The starting design is an 85-residue minibinder that lays two helices against an XdhC family protein from Coriobacteriia, shown here by what may be a single domain.

Target: MALGASDAAAEVSALAAHVGFAVTAVDYDPAYLSPERFPDVERVLLDGGNFDELDKLTPAPGDYVCVLTRGHMFDPDGCVWAVKHNVHYVGMMGCKGKNSTVHDLVLARGASEADWERIKRPIGLKFGAKTPAELAISIVAELVDVRYTQRYSPEARARHEESLGC

Starting design: GLKEMKAAVEEEAQIVHKITVAILREGQRVKAALAKDPGSRALQAEVKRLKDMARAFERILFRLFDIIDELEEMIEAQEGAENNN

Co-folded model of the target and the binder:
């Protein structure tokens, strides 16, 4: 699930769908959450001009949540929602100088320090991605890594790494 | 100068941050009270009031962060221009 209709979220949605994730993109603004920007994925338009209606959505325990909101103001909402429902993976876009503020806002909304530590920050693998498309590569690569690291035995993981020529 | 302006805005952001956190924590306390008395119109109204107030301060906080980012860009441009002279 991609929370927010940012440029990064659009690129993540397309690439995640390509590698076999069932993608749901969520935002409140129909100009940003459009069929043109989010083709061929489920789009959920929230009412009220904010993310309050997230509470009406119930993710499955095996779901992956990417918090990619435009402007970061609603990142705490997405993070708290994801940890409240104990989803399989939650990551949020890191932002220079704002991570400690998002931390405090997440705790003030009722999440625990343990909940905060479950959130991958920043989302994605660290390799110097700059454009939204490059960020999507970083993020989706991490989602695929989590898919295999947490879904099979050490023996199956070793076989997978061996098949990649490692 | 620009660096002093950035520091002043950072101080204001710290103040707004603390206010926002305090409102959100009070909101959690009132929500807990409402869960024990879900038909209370007074508690329902108080939850809405605190939520609306928190949203107002969050908007101010993130606008202050945008200003800080703009000031940092201006400082970097100024330093780049000085180095090119």
């Amino acid at each position: 699930m991609a929370l927010g209709a940012s440029d990064a979220a659009a690129e993540v949605s397309a690439l995640a769908a390509h590698v076999g994730f069932a993608v749901t993109a969520v935002d409140y603004d129909p100009a940003y959450l459009s069929p043109e920007r989010f083709p061929d994925v489920e789009r959920v338009l929230l009412d009220g001009g904010n993310f309050d209606e997230l509470d009406k959505l119930t993710p499955a325990p095996g779901d992956y949540v990417c918090v990619l909101t435009r402007g970061h103001m609603f990142d705490p909402d997405g993070c708290v929602w994801a940890v409240k429902h104990n989803v399989h993976y939650v990551g949020m876009m890191g932002c220079k100088g704002k991570n400690s503020t998002v931390h405090d806002l997440v705790l003030a909304r009722g999440a625990s320090e343990a909940d905060w530590e479950r959130i991958k920050r920043p989302i994605g693998l660290k390799f110097g991605a700059k454009t939204p498309a490059e960020l999507a590569i970083s993020i989706v690569a991490e989602l695929v890594d989590v898919r295999y690291t947490q879904r099979y035995s050490p023996e199956a993981r070793a076989r997978h790494e061996e098949s990649l020529g490692c | 100068g620009l660096k002093e302006m950035k520091a002043a805005v950072e101080e204001e952001a710290q103040i707004v941050h603390k206010i926002t956190v305090a409102i959100l924590r009070e909101g959690q306390r009132v929500k807990a009270a409402l869960a024990k008395d879900p038909g209370s119109r007074a508690l329902q109204a108080e939850v809405k009031r605190l939520k609306d107030m928190a949203r107002a301060f969050e908007r101010i906080l993130f606008r202050l962060f945008d200003i800080i980012d703009e000031l940092e860009e201006m400082i970097e441009a100024q330093e780049g221009a000085e180095n090119n002279n």

All structures and binding effects here are predicted by computation, and none is measured in a laboratory.

The binder's first helix follows the target helix bearing T101, D104, L105, A108 and R109. Its second helix crosses the target loop of H72, M73 and F74, with salt bridges to target D52, D77, K98 and R109. Each mutant is made from the running best, initially this design, and compared with it. Edited positions always belong to the binder.

Q: V21 rests against target D104 and A108, D66 grazes target K98, and D69 forms a salt bridge with that lysine. Do V21Q, D66E and D69N together reduce the hold on the target?

A: Yes, the predicted hold is greatly reduced. Q21 keeps the valine's partners, but neither E66 nor N69 engages K98, and binder F65 loses it too. Leaving this lysine without an acidic partner is a plausible cause, though the edits are not tested separately. The starting design stays.

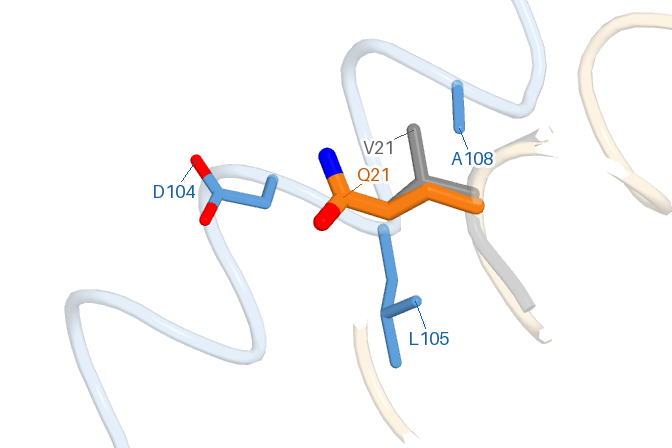
V21Q beside target D104, L105 and A108, with the old side chain gray, the new one orange and target residues blue. In every panel, a dashed line is a polar contact in that particular model; the description keeps to bonds found in a majority of the models.

Q: E11, on the first helix, has no lasting contact with the target. Is E11A a good or bad idea for binding?

A: Neither, as predicted binding holds steady. Alanine makes no contact either, so this charge appears dispensable. The edit is not kept.

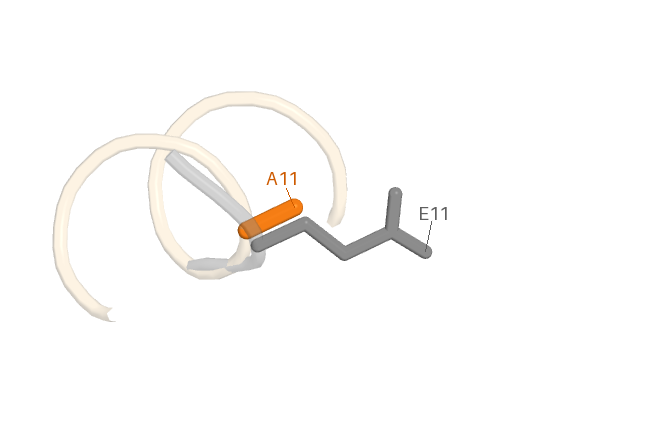
E11A, with no target residue near enough to draw.

Q: F62, on the second helix, sits against target H72, M73 and L105. How would F62Y change the interaction?

A: By prediction, it would hardly change it. Tyrosine keeps H72 and M73 but gives up L105, which binder H17 now touches. The aromatic ring probably preserves the important fit against the loop, with no evident benefit from the hydroxyl. F62 stays.

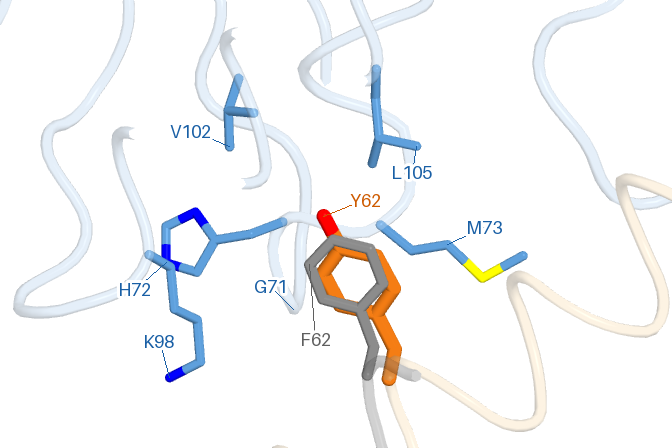
F62Y among target G71, H72, M73, K98, V102 and L105.

Q: H17 touches target T101 and D104 and hydrogen-bonds to the latter. After H17T, does the binder attach better than before?

A: Yes, it is predicted to attach better. Threonine touches only T101, giving up the hydrogen bond, while farther away binder E72 gains a salt bridge to target K96. A smaller side chain may let the helices settle together more comfortably, but the contacts do not establish why. This mutant becomes the running best.

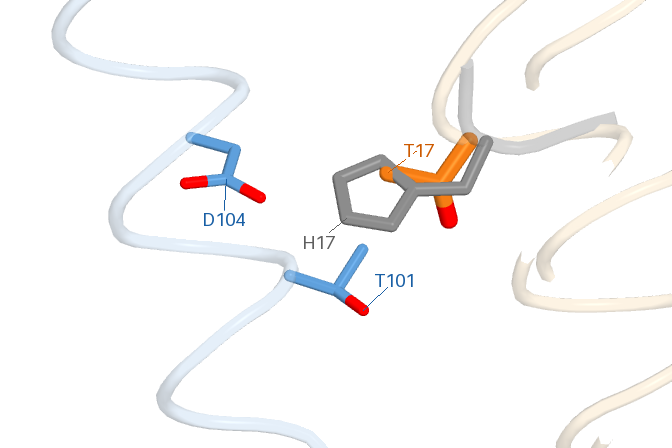
H17T next to target T101 and D104.

Q: E70, on the second helix, does not engage the target. Does E70V loosen the hold?

A: No, the modelled hold is about the same. Valine also stays clear, so its hydrophobic surface has nothing on the target to cover. The edit is set aside.

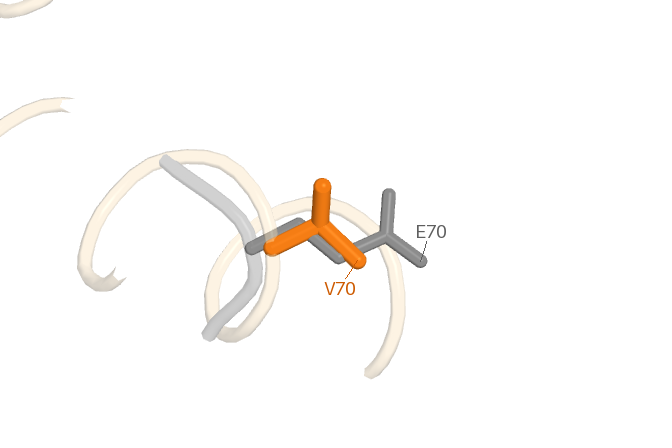
E70V, with no target residue close enough to show.

Q: R25 touches target A108, L61 brushes target T101 and L105, and F65 lies against target K98 and T101. Are R25E, L61R and F65S a good idea together?

A: A bad idea by prediction, since binding drops sharply. E25 still touches A108 and R61 hydrogen-bonds to T101, but S65 makes no contact, and the bridge from binder E72 to target K96 disappears. Losing the ring or crowding a charge beside T101 could each be costly, and this mutant cannot separate the edits. None is kept.

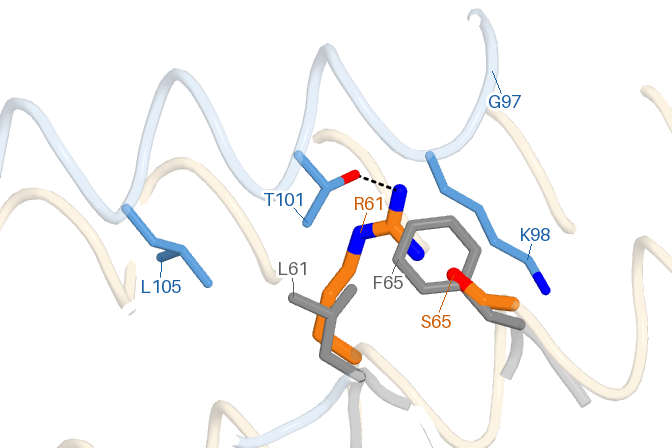
F65S and L61R near target G97, K98, T101 and L105.

Q: F62 still meets target H72, M73 and L105. What would F62I do to the interaction?

A: It is expected to weaken it. Isoleucine retains only M73. Binder R59 also loses target M73, Q28 no longer leans on target R109, and the E72 bridge goes. Since tyrosine is tolerated, the position seems to need a ring that reaches H72, and hydrophobicity alone falls short. F62 remains.

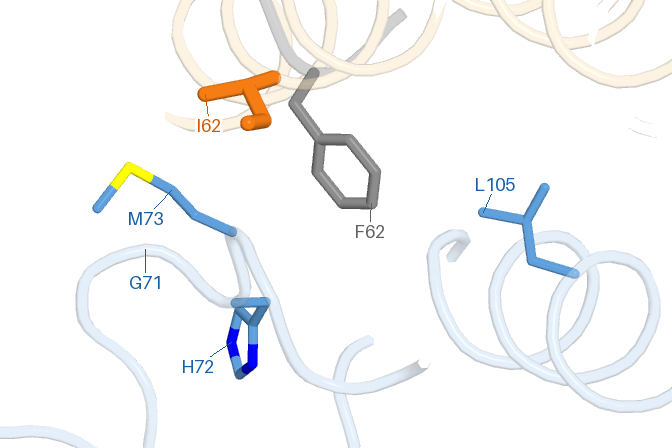
F62I with target G71, H72, M73 and L105.

Q: L24 lies against target A108 and R109. R55 bridges to target D52 and D77 and touches F74, while E58 bridges to target R109 and touches M73. Does the binder attach better after L24M, R55F and E58D?

A: No, it is predicted to attach far less well. No reliable bound arrangement emerges, so the new contacts are unknown. Phenylalanine cannot pair with the aspartates, and the shorter D58 may fall short of R109. Disrupting these charge pairs is a reasonable suspect, although no single edit can be blamed. The running best stands.

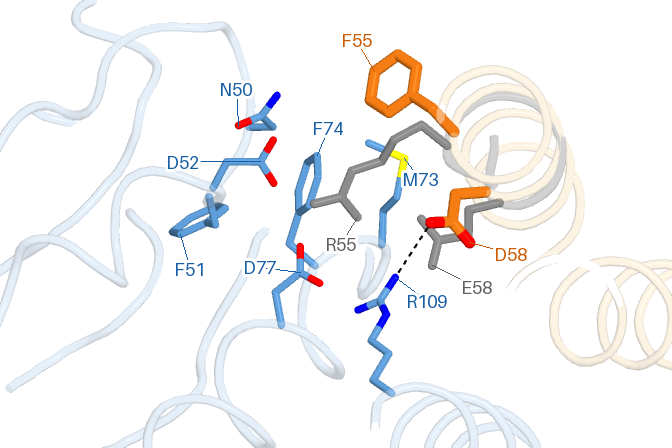
R55F and E58D amid target N50, F51, D52, M73, F74, D77 and R109.

Q: E12 has no regular partner on the target. Does E12Q reduce the hold?

A: No, the computed hold is essentially unaffected. Q12 has no partner either. The bridge from binder E72 to target K96 vanishes without apparent cost, suggesting that it contributes little. The edit is dropped.

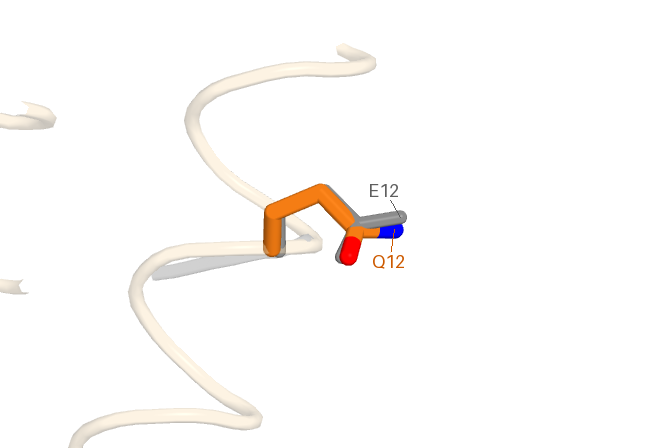
E12Q, with no target residue within drawing range.

Q: L24 touches target A108 and R109, Q28 touches R109 and hydrogen-bonds to its backbone, and E72 pairs with target K96. Would L24Y, Q28K and E72A be a good or bad idea?

A: A bad one, with a drop in predicted binding. Y24 adds target L105 to its contacts, but K28 and A72 make none. Binder R25 loses A108, and E58 loses its bridge to R109, despite new contacts from binder T17 and L61 to target T101. A bulky ring or an added positive charge may disturb the fit around R109. The edits are not carried forward.

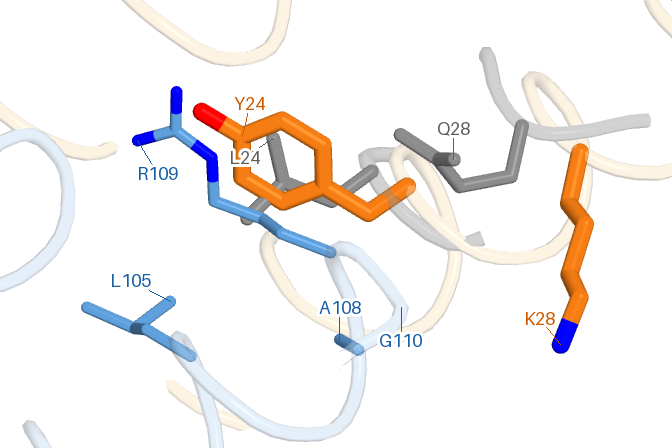
L24Y and Q28K beside target L105, A108, R109 and G110.

Q: G1 at the chain's start, A33 on the first helix and N84 near the end all lack steady partners on the target. How would G1S, A33E and N84H change the interaction?

A: They likely would not, according to the prediction. The replacements also stay out of the interface, and the E72 bridge again lapses without evident harm. The running best is unchanged.

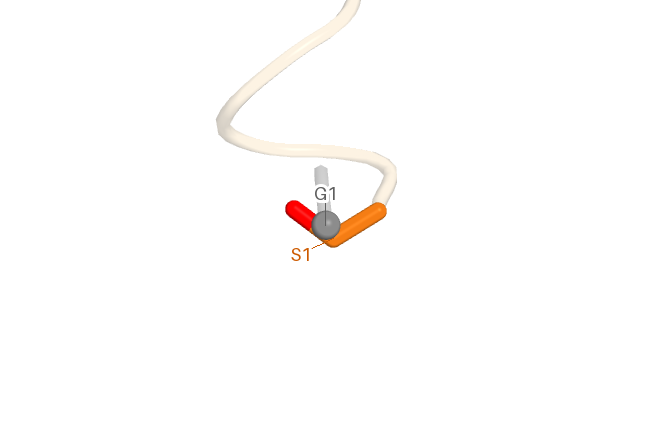
G1S, with no target residue near enough to appear.

Q: G27 and R63 do not engage the target, while F65 rests on target K98 and T101. After G27L, R63G and F65H, does the binder attach better?

A: Yes, attachment is predicted to improve. H65 keeps both partners and adds a hydrogen bond to T101, while L27 and G63 make no contact. Binder D66 now bridges to target K98, L61 meets target T101, and T17 touches target D104. The Q28 hydrogen bond is lost, as are the bridges from binder K51 and E72 to target D52 and K96.

A polar ring plausibly suits the threonine and lysine here, offering bulk that serine lacks. The other edits could also adjust the helices, so histidine cannot take sole credit. This mutant, which still carries H17T, becomes the running best.

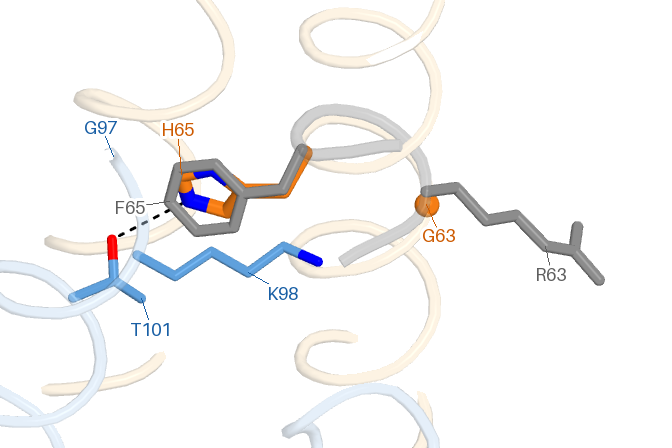
F65H and R63G near target G97, K98 and T101.

Q: E12 remains out of contact in the new running best. Does E12Q reduce the hold in this setting?

A: No, the predicted hold is much as before. Glutamine again finds no partner, and the edit is not kept.

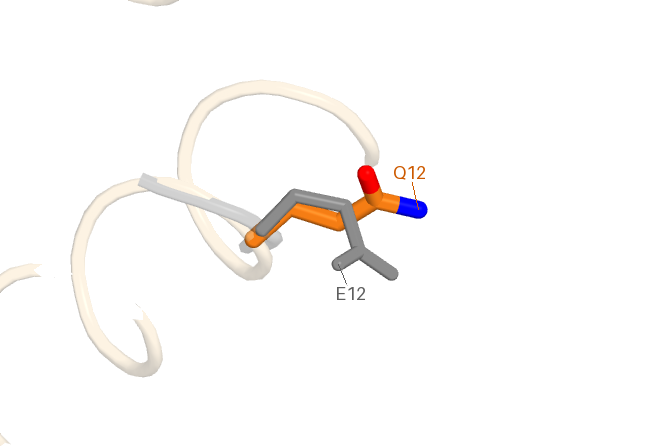
E12Q, with no target residue close enough to include.

Q: E58 touches target M73 and forms a salt bridge with target R109. Is E58W a good idea for binding?

A: A bad idea, as predicted binding falls steeply and the binder has no dependable placement on the target. Tryptophan removes the negative charge and adds considerable bulk. Together with the earlier mutant containing E58D, this suggests that both the charge and the reach of glutamate matter. E58 stays.

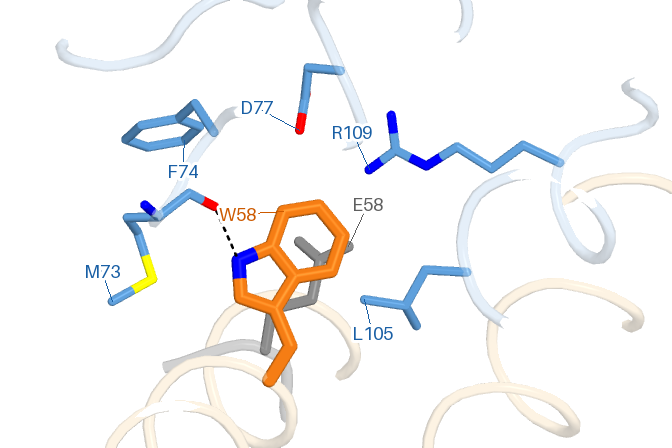
E58W among target M73, F74, D77, L105 and R109.

Q: L61 now rests against target T101. How would L61H change the interaction?

A: It would weaken it greatly, by prediction. H61 touches T101 and hydrogen-bonds to it, but binder H65 loses its close fit there and E58 loses target M73. Arginine at 61 also makes this hydrogen bond in a much poorer mutant. The spot seems to prefer a nonpolar side chain that leaves its neighbours undisturbed, and L61 is retained.

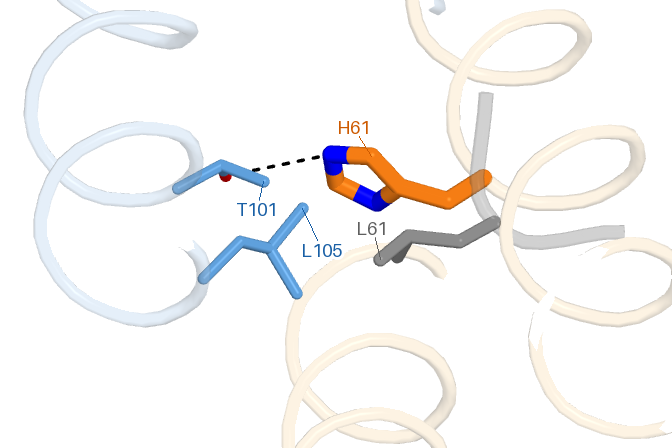
L61H beside target T101 and L105.

Q: E82, near the end of the second helix, makes no sustained target contact. Does the binder attach better after E82N?

A: No, it is expected to attach about as before. Asparagine is likewise outside the interface, which probably explains the indifference. The edit is left out.

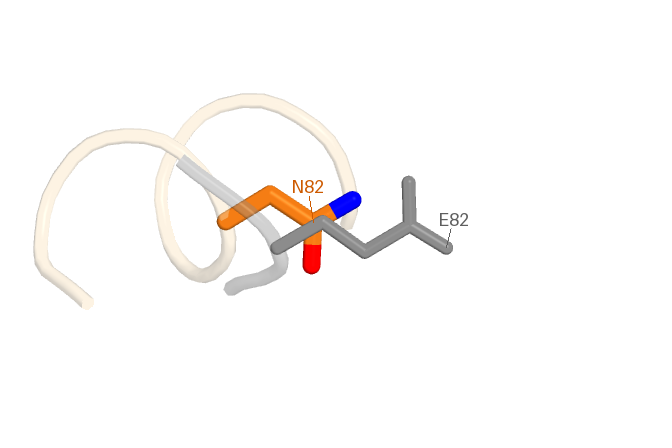
E82N, with no target residue nearby to draw.

Q: E11 is still without a target partner. Does E11A weaken the hold of the present running best?

A: No, the modelled hold is again about level. Alanine contacts nothing on the target, and the running best stays.

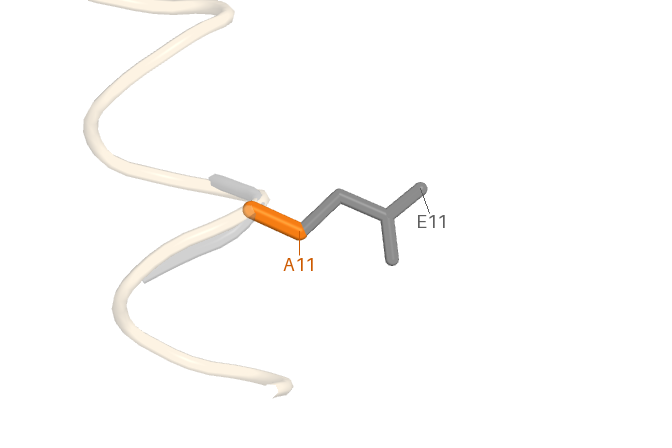
E11A, with no target residue close enough to display.

Q: V21 sits against target D104 and A108. Is V21M a good or bad idea?

A: Neither, really, since predicted affinity holds steady. Methionine keeps both contacts, and binder L24 gains target L105. Like glutamine earlier, it meets the same partners as valine, suggesting room for a longer side chain but no reward for it. V21 stays.

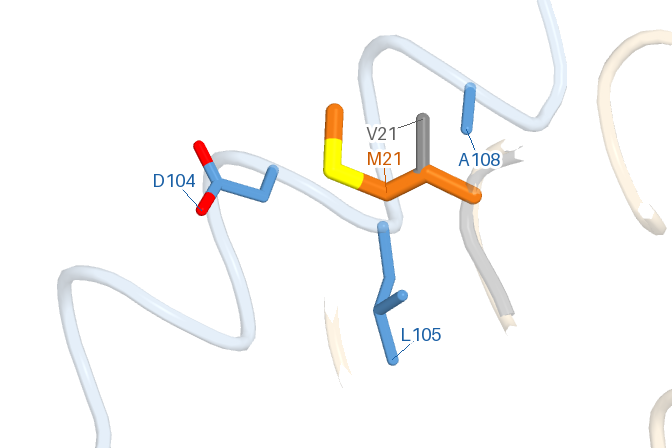
V21M next to target D104, L105 and A108.

The best design overall carries H17T, G27L, R63G and F65H. It is predicted to bind better than the start, with a confidently modelled interface.

Final design: GLKEMKAAVEEEAQIVTKITVAILRELQRVKAALAKDPGSRALQAEVKRLKDMARAFERILFGLHDIIDELEEMIEAQEGAENNN

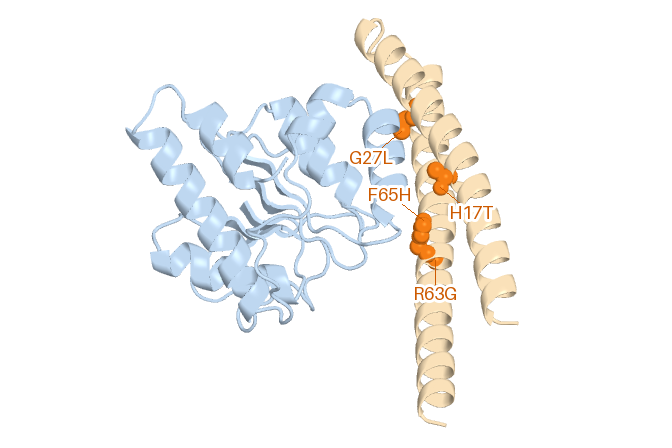
The final complex, with the target pale blue, the binder pale orange and side chains that differ from the start as orange spheres.

For this target, the predictions favor a binder that covers its helix and neighbouring loop while matching the surrounding charges. On the binder's first helix, threonine is preferred to histidine at 17, and T20, V21, L24, R25 and Q28 line the target from D104 to R109. On the second, the predictions favor glutamate at 58 for target R109, leucine at 61 against target T101, and an aromatic ring at 62 for target H72 and M73. With evidence only from combined edits, they also favor arginine at 55 for target D52 and D77, histidine at 65 for target K98 and T101, and aspartates at 66 and 69 for K98.

The changes to avoid are tryptophan at 58, polar replacements at 61, isoleucine at 62 and, less certainly, serine at 65 or edits that break the charge pairs at 55 and 69. An extra hydrogen bond is no guarantee of a predicted gain, and edits at outlying positions such as 11, 12, 70 and 82 make little computed difference.